Antibody swaps against ribosomal protein L17

A lone methionine sits on a lysine-rich helix of the 50S ribosomal protein L17 from the Parcubacteria group. That helix, a neighbouring one and the adjoining loops form the site addressed here by an antibody Fv. Every structure is computed rather than measured, and every reported effect rests on a model's assessment of the predicted interface.

Target sequence: MRHQSNKKILSLRYDQRRSLLKSLAQSLILHEKLTTTETKAKTIKPIVEKMITRAKKQDISAIRLLRRSLSEVAVKKLMKLAQRYALRPGGYLHLVKLPSRLQDAAPQALITFTE

Starting antibody: VH: QVQLQESGPGLVAPSQSLSITCTVSGFSLTGFAVNWVRQPPGKGLEWLGMIDMRGITNYNSALKSRLSISKDNSKSQVFLKMNSLHTDDTARYYCARLELRSLPYWGQGTTVTVSS VL: DIVLTQSPASLSASVGETVTITCRASGNLKHGLAWYQQKQGKSPQLLVYYIDMLEDGVPSRFSGSGSGTQYSLKINSLQPDDFGSYYCQHSDKTITFGGGTKLEIK

Computed backbone of the complex, before any changes:
């Protein structure tokens, strides 16, 4: 039995936060870069790096797990991107802090695929 | 544009050695494995071996004693050598790039005939 | 060492028909299976990889399926351009091809 319902009381509902993170991950994978708030960038970086680590196995189980979280187009893209990192043990994403868009807006960051 | 092109001798005598060169463009040999595949006339595809991005080779176990695959990354070339040719080594020889455990890019192939 | 057995070895069919080609593996394929089309005098062309993922540019009338030791390529509504030879393929440390299926018109 799950006891995680309402476990986090954050600015977004738990389900809404998951949907946002999935959307951000797909945008990063499909475009190979993403500009977003620093908080969102720091949150998705380890998530997408784990997806890259799984994709590096280049097997059916990796594809099936990734399909649960990503569209087919994003999975195809990620599987191809993971080949770039076949010999690299980690550090697939680079995060750069940017100035805020507005004087009192949240800090922004650019996240890209390394090399 | 990813391209592979095979260049070989055409006609070779039995017991001699075969040397075929695969010249690639549109990608680096440090990023992708390249495979050799042959097809005897009217028959199916037979994998011969591969060389990966680090230069490590794997061979068809039935042919391993006669095969050698090497590459020159700076020239974008992969080399196939096969010793002690028999007439049943007559085939079209292909090089192909491995991606996602499959071969989406092939050369046009070069025909090698082993005959006296 | 995995052996791939394709059936049938040859198949005759008419334009507009739906055909299925099968590939049986001697053991479970945890790395999946690919399918190729080869027209006479041409290099093989990748159709499907990882069992059921279509290569870019391949018409959706081609579909792959299977698990374990049994795999199939289905071609819906055959077109004149679909006639030729078909091969299944598995990759682990080495690559294995099936023996091929020749698809002939009529």

Numbering runs sequentially along each chain. Each mutant is compared with the parent sequence, meaning the best design so far.

1. Light-chain Tyr50, in CDR-L2, hydrogen-bonds to the backbone of target Gln58 and lies against Gln58, Asp59, Ile60, Ile63 and Met79. Tighter or looser binding after Y50E? Far looser, the model predicts, and the swap is dropped. No reliable pose emerges, probably because a charged carboxylate cannot replace a ring over these largely hydrophobic residues.

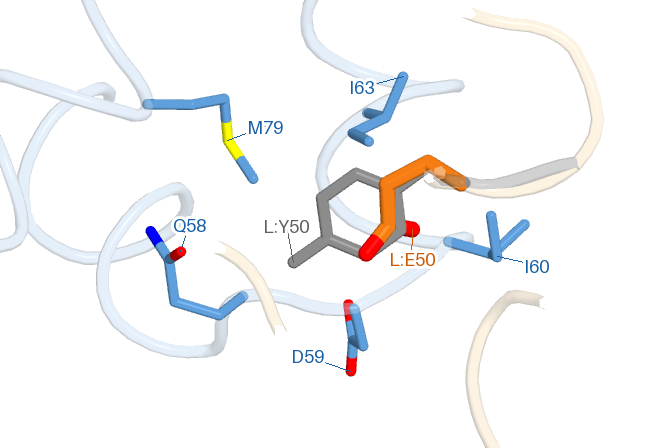
Light-chain Y50E laid onto the parent's pose by target Gln58, Ile60, Ile63 and Met79, with the old side chain gray, the new one orange and target residues blue. Here and below, any dashes link polar atoms that lie close in one sampled model; the text follows the consensus of the predictions, so the two can differ.

2. Heavy-chain Arg101, in CDR-H3, hydrogen-bonds to the backbone of target Lys57 and Gln58. True or false: the R101F mutant binds less tightly than the parent sequence? True, in the prediction, so arginine stays. Phenylalanine still touches Gln58 but cannot donate those bonds, a loss that a new bond from light-chain His31 to the Gln58 backbone apparently fails to repay.

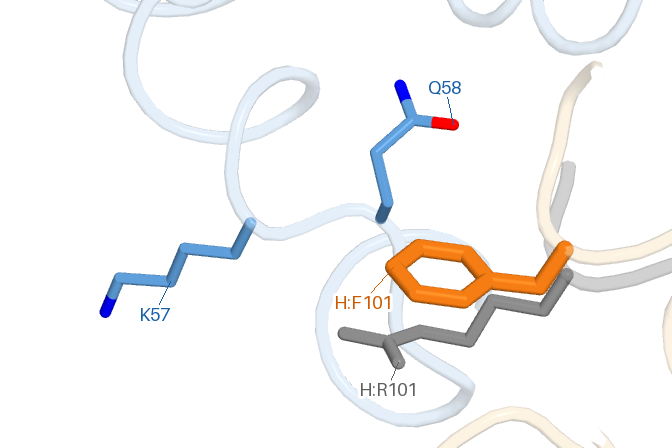
Heavy-chain R101F beside target Lys57 and Gln58.

3. Light-chain Met53, in CDR-L2, rests on target Ile63 and Lys76. Will M53F let the antibody engage the target more strongly? Yes, it is predicted to, and this mutant becomes the parent sequence. The ring keeps both contacts and adds target Arg67, Glu72 and Val75, likely covering the surface between the helices more fully. Heavy-chain Leu100 also reaches target Gln83, while light-chain Tyr50 gains another hydrogen bond to Gln58 and leaves Asp59.

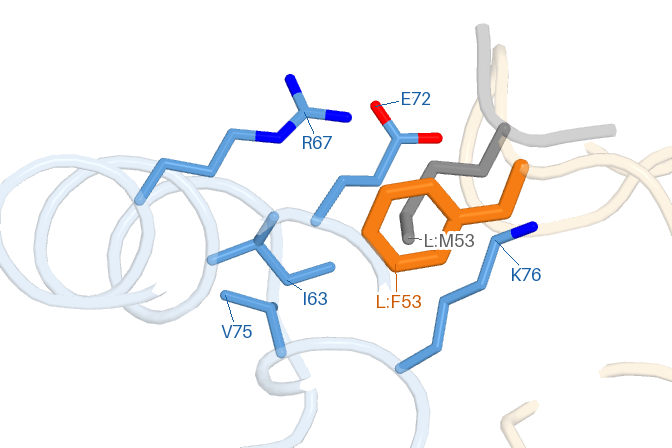
Light-chain M53F with target Ile63, Arg67, Glu72, Val75 and Lys76.

4. Light-chain Tyr50 now bonds to both the backbone and side chain of target Gln58 and still covers Ile60, Ile63 and Met79. What happens to binding if Y50E is made in this background? Predicted binding falls sharply, and tyrosine stays. Again there is no dependable pose, suggesting that the nearby phenylalanine cannot compensate.

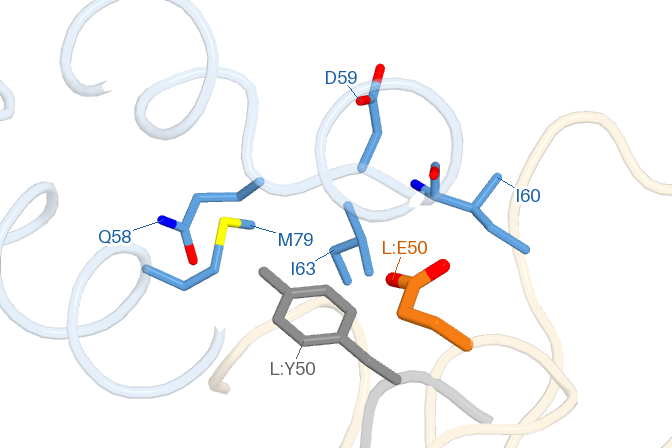
Light-chain Y50E with target Gln58, Asp59, Ile60, Ile63 and Met79.

5. Heavy-chain R101N comes with light-chain Y50K and F53D. Arg101 by now only grazes target Lys57 and Gln58, while the two rings span the patch around target Ile63. Better, worse or a tie? Much worse, as computed, and none is kept. The model cannot place the antibody with confidence. Charges on the hydrophobic patch are a plausible cause, though the three effects cannot be separated.

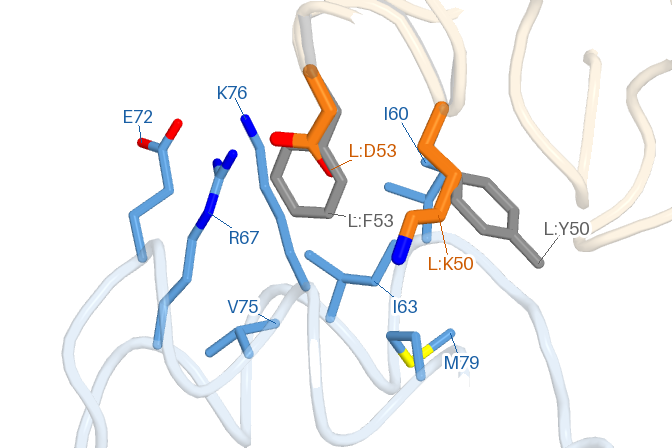
Light-chain Y50K and F53D laid onto the parent's pose, near target Ile60, Ile63, Val75 and Met79.

6. Light-chain Lys30, in CDR-L1, forms a backbone-to-backbone hydrogen bond with target Ile60. Tighter or looser after K30Y? Neither, really, in the model, so lysine stays. Tyrosine keeps the same bond, as expected of a contact that needs no particular side chain.

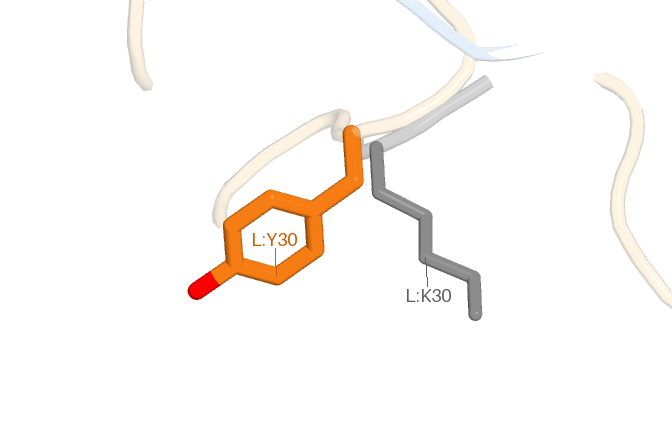
Light-chain K30Y, with no target residue close enough to draw.

7. Heavy-chain Met53, in CDR-H2, leans on target Leu87. True or false: the M53R mutant binds less tightly? False; it is predicted to bind more tightly and becomes the parent sequence. Arginine retains the Leu87 contact and hydrogen-bonds to the backbone of target Gln83, while heavy-chain Glu99 gains a bond to Gln83 too. A long side chain with a polar tip seems to suit this helix end.

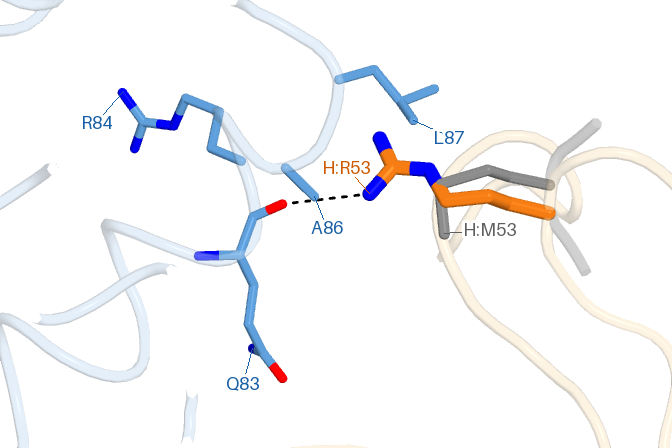
Heavy-chain M53R with target Gln83, Arg84, Ala86 and Leu87.

8. Light-chain Ile95, in CDR-L3, has no lasting contact with the target. Will I95V strengthen engagement? No, predicted binding is about as strong, and the parent sequence stands. Valine, one carbon smaller, makes no steady contact either.

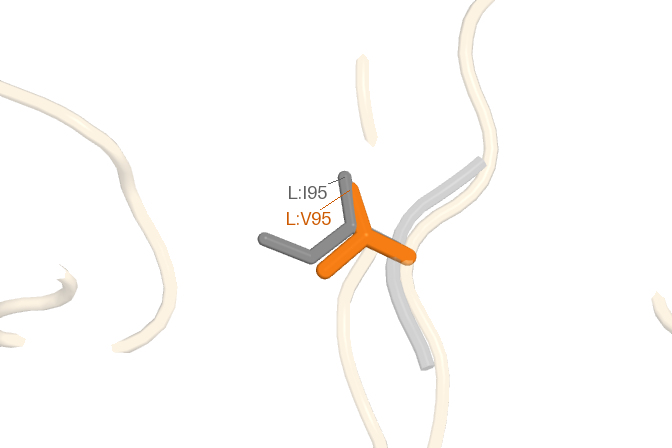
Light-chain I95V, with no target residue near enough to show.

9. Heavy-chain Gly31, in CDR-H1, makes no consistent target contact. What happens to binding with G31S? Computed binding stays put, and glycine remains. The added hydroxyl finds no regular partner on the target.

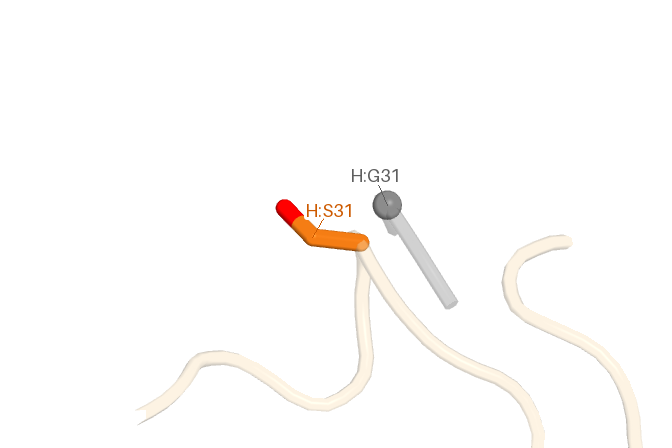
Heavy-chain G31S, with no target residue within drawing range.

10. Heavy-chain F32M joins light-chain Y50M and D52E. Phe32 has no steady target contact, Tyr50 holds target Gln58 and the hydrophobic patch, and Asp52 forms a salt bridge with target Arg67. Better, worse or a tie? Far worse, by prediction, and all are discarded. Met32 merely brushes target Gln83, Met50 touches only Asp59 and Ile63, and Glu52 pairs with Arg64 instead. The heavy chain loses its hydrogen bonds to Gln83, although light-chain Tyr49 and Asp56 pick up target Lys76. Losing the tyrosine may have shifted the fit, but no swap is isolated.

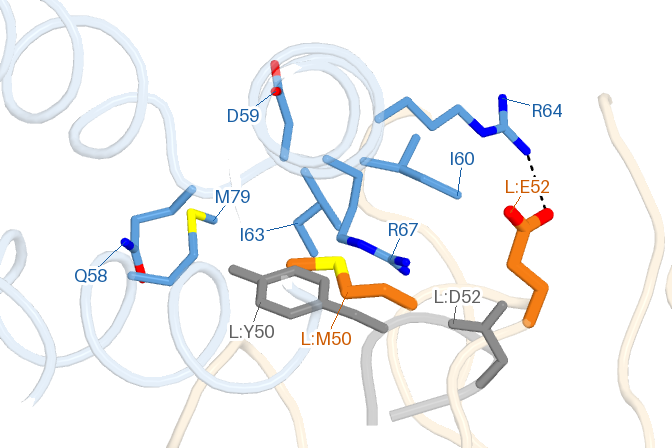
Light-chain Y50M and D52E with target Gln58, Asp59, Ile63, Arg64, Arg67 and Met79.

11. Heavy-chain Arg53 holds target Gln83 and Leu87, light-chain Asp52 pairs with target Arg67, and light-chain Phe53 lies between the helices. Tighter or looser after heavy-chain R53N with light-chain D52L and F53Q? Much looser, the model predicts, so the parent sequence stands. No credible pose is found. Giving up reach, a charge pair and a ring together probably costs too much.

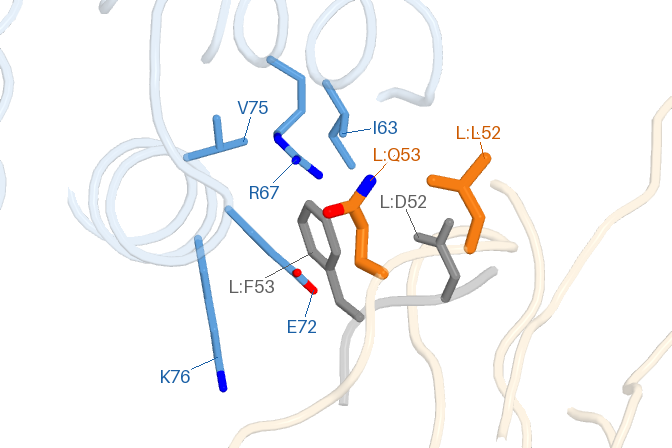
Light-chain F53Q and D52L with target Ile63, Arg67, Glu72, Val75 and Lys76.

12. Light-chain Phe53 touches target Ile63, Arg67, Glu72, Val75 and Lys76. True or false: the F53M mutant binds less tightly? True, by a wide predicted margin, so phenylalanine stays. Methionine misses Arg67 and Val75. Heavy-chain Glu99 and Leu100 lose hydrogen bonds to target Gln83, and light-chain Tyr50 loses one to Gln58, while light-chain Tyr49 and Asp56 gain Lys76. The ring may therefore help seat both chains.

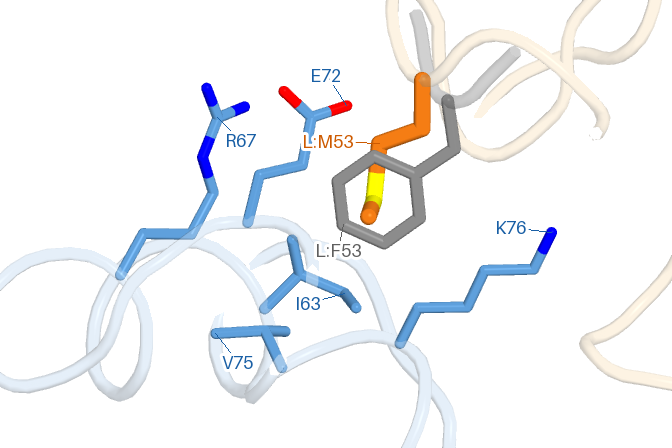
Light-chain F53M with target Ile63, Arg67, Glu72, Val75 and Lys76.

13. Heavy-chain N58S comes with light-chain H31Y and I95V. Of the old residues, only His31, in CDR-L1, has a steady contact, a hydrogen bond to the backbone of target Gln58. Will the trio engage more strongly? Yes, the model predicts, and all three enter the parent sequence. Tyr31 lies against target Gln58 and Asp59, although heavy-chain Arg101 and light-chain Tyr50 each lose a bond to Gln58. Ser58 and Val95 make no lasting contact. The new ring is a likely contributor, since I95V alone was neutral, but N58S cannot be ruled out.

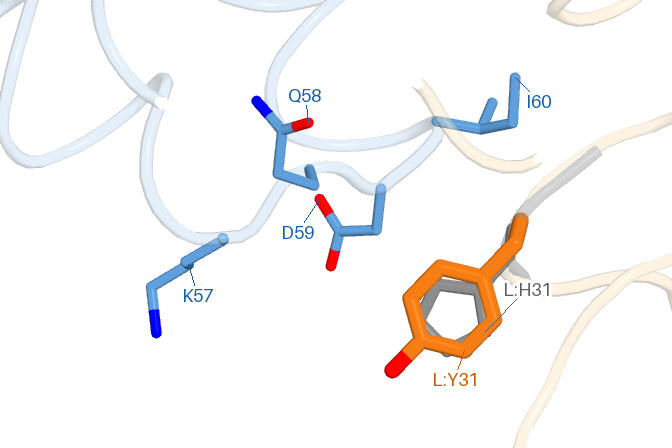
Light-chain H31Y with target Lys57, Gln58, Asp59 and Ile60.

14. Heavy-chain R53I and L100D join light-chain F53L. Arg53 holds target Gln83 and Leu87, Leu100 in CDR-H3 covers Met79, Lys80 and Gln83, and Phe53 spans the helices. What happens to binding? Predicted binding holds roughly level, and the parent sequence stays. Ile53 keeps only Leu87, and Leu53 only Glu72 and Lys76, while the light chain loses contacts with target Gln58. However, heavy-chain Asp100 and Glu99 form salt bridges with target Lys80, Phe32 reaches Gln83, and Arg101 bonds to the Lys57 backbone. These gains may offset the losses.

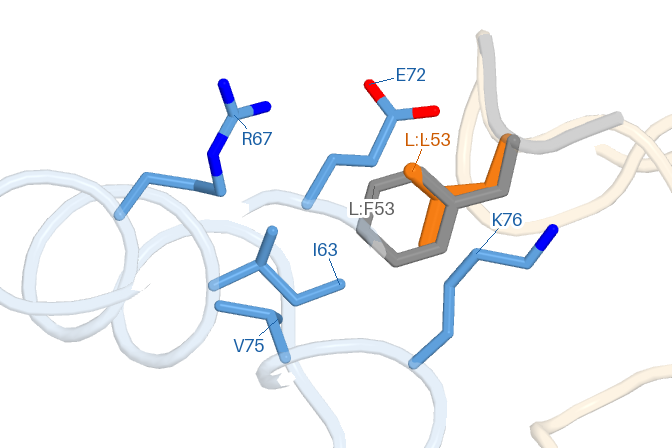
Light-chain F53L with target Ile63, Arg67, Glu72, Val75 and Lys76.

15. Heavy-chain Arg54, in CDR-H2, only skims target Leu87. Is R54E better, worse or a tie? A predicted tie, and arginine remains. Glutamate makes the same glancing contact, so charge seems to matter little at this edge.

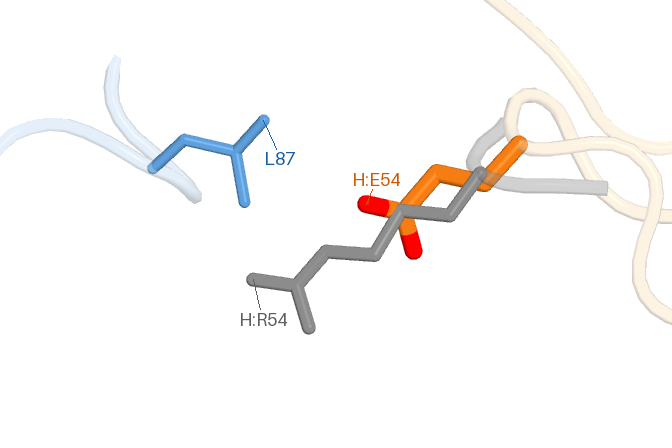
Heavy-chain R54E beside target Leu87.

16. Light-chain Val95 has no steady hold on the target. Tighter or looser after V95L? Neither, as modelled, so valine stays. Leucine also lacks a lasting contact, which may explain why all three branched side chains fare alike here.

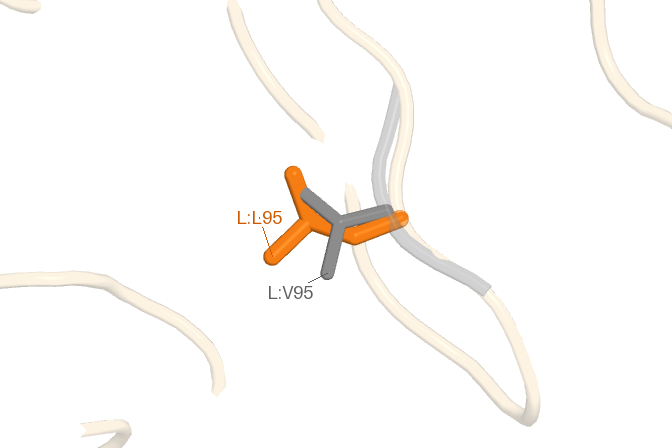
Light-chain V95L, with no target residue close enough to draw.

The best design is mutant 13, carrying heavy-chain M53R and N58S and light-chain H31Y, M53F and I95V. It has a confidently modelled interface and is predicted to bind far better than the start.

Final antibody: VH: QVQLQESGPGLVAPSQSLSITCTVSGFSLTGFAVNWVRQPPGKGLEWLGMIDRRGITSYNSALKSRLSISKDNSKSQVFLKMNSLHTDDTARYYCARLELRSLPYWGQGTTVTVSS VL: DIVLTQSPASLSASVGETVTITCRASGNLKYGLAWYQQKQGKSPQLLVYYIDFLEDGVPSRFSGSGSGTQYSLKINSLQPDDFGSYYCQHSDKTVTFGGGTKLEIK

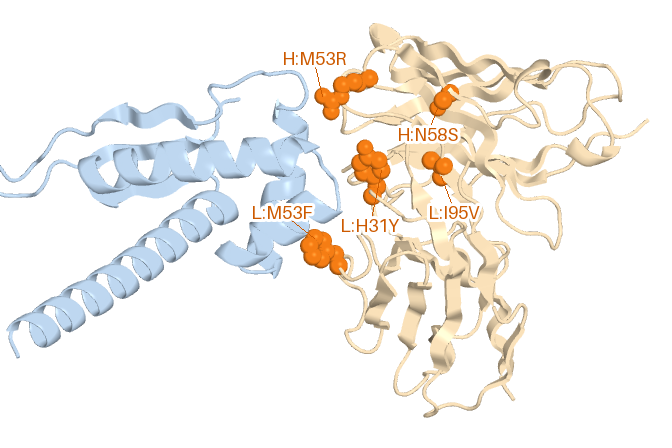
The whole final complex, with the target pale blue, the antibody pale orange and side chains that differ from the start as orange spheres.

Against this target, the predictions favor two aromatic rings in CDR-L2. Light-chain Tyr50 covers target Ile60, Ile63 and Met79 while bonding to the Gln58 backbone, and light-chain Phe53 reaches from Ile63 to Val75 and Lys76. Light-chain Asp52 pairs with target Arg67, and light-chain Tyr31 lies on Gln58 and Asp59, though neither is tested alone. Light-chain positions 30 and 54 contribute backbone bonds.

On the heavy chain, the predictions favor a long hydrogen-bond donor such as Arg53 by target Gln83 and Leu87, supported by Glu99 at Gln83 and Leu100 over Met79 and Lys80. Aspartate at position 100, facing Lys80, is a possible alternative, seen only in a combined tie.

They argue against a charge at light-chain 50, methionine at light-chain 53 and, in the one background tested, phenylalanine at heavy-chain 101. The single swaps at light-chain 30 and 95 and heavy-chain 31 and 54 make little predicted difference.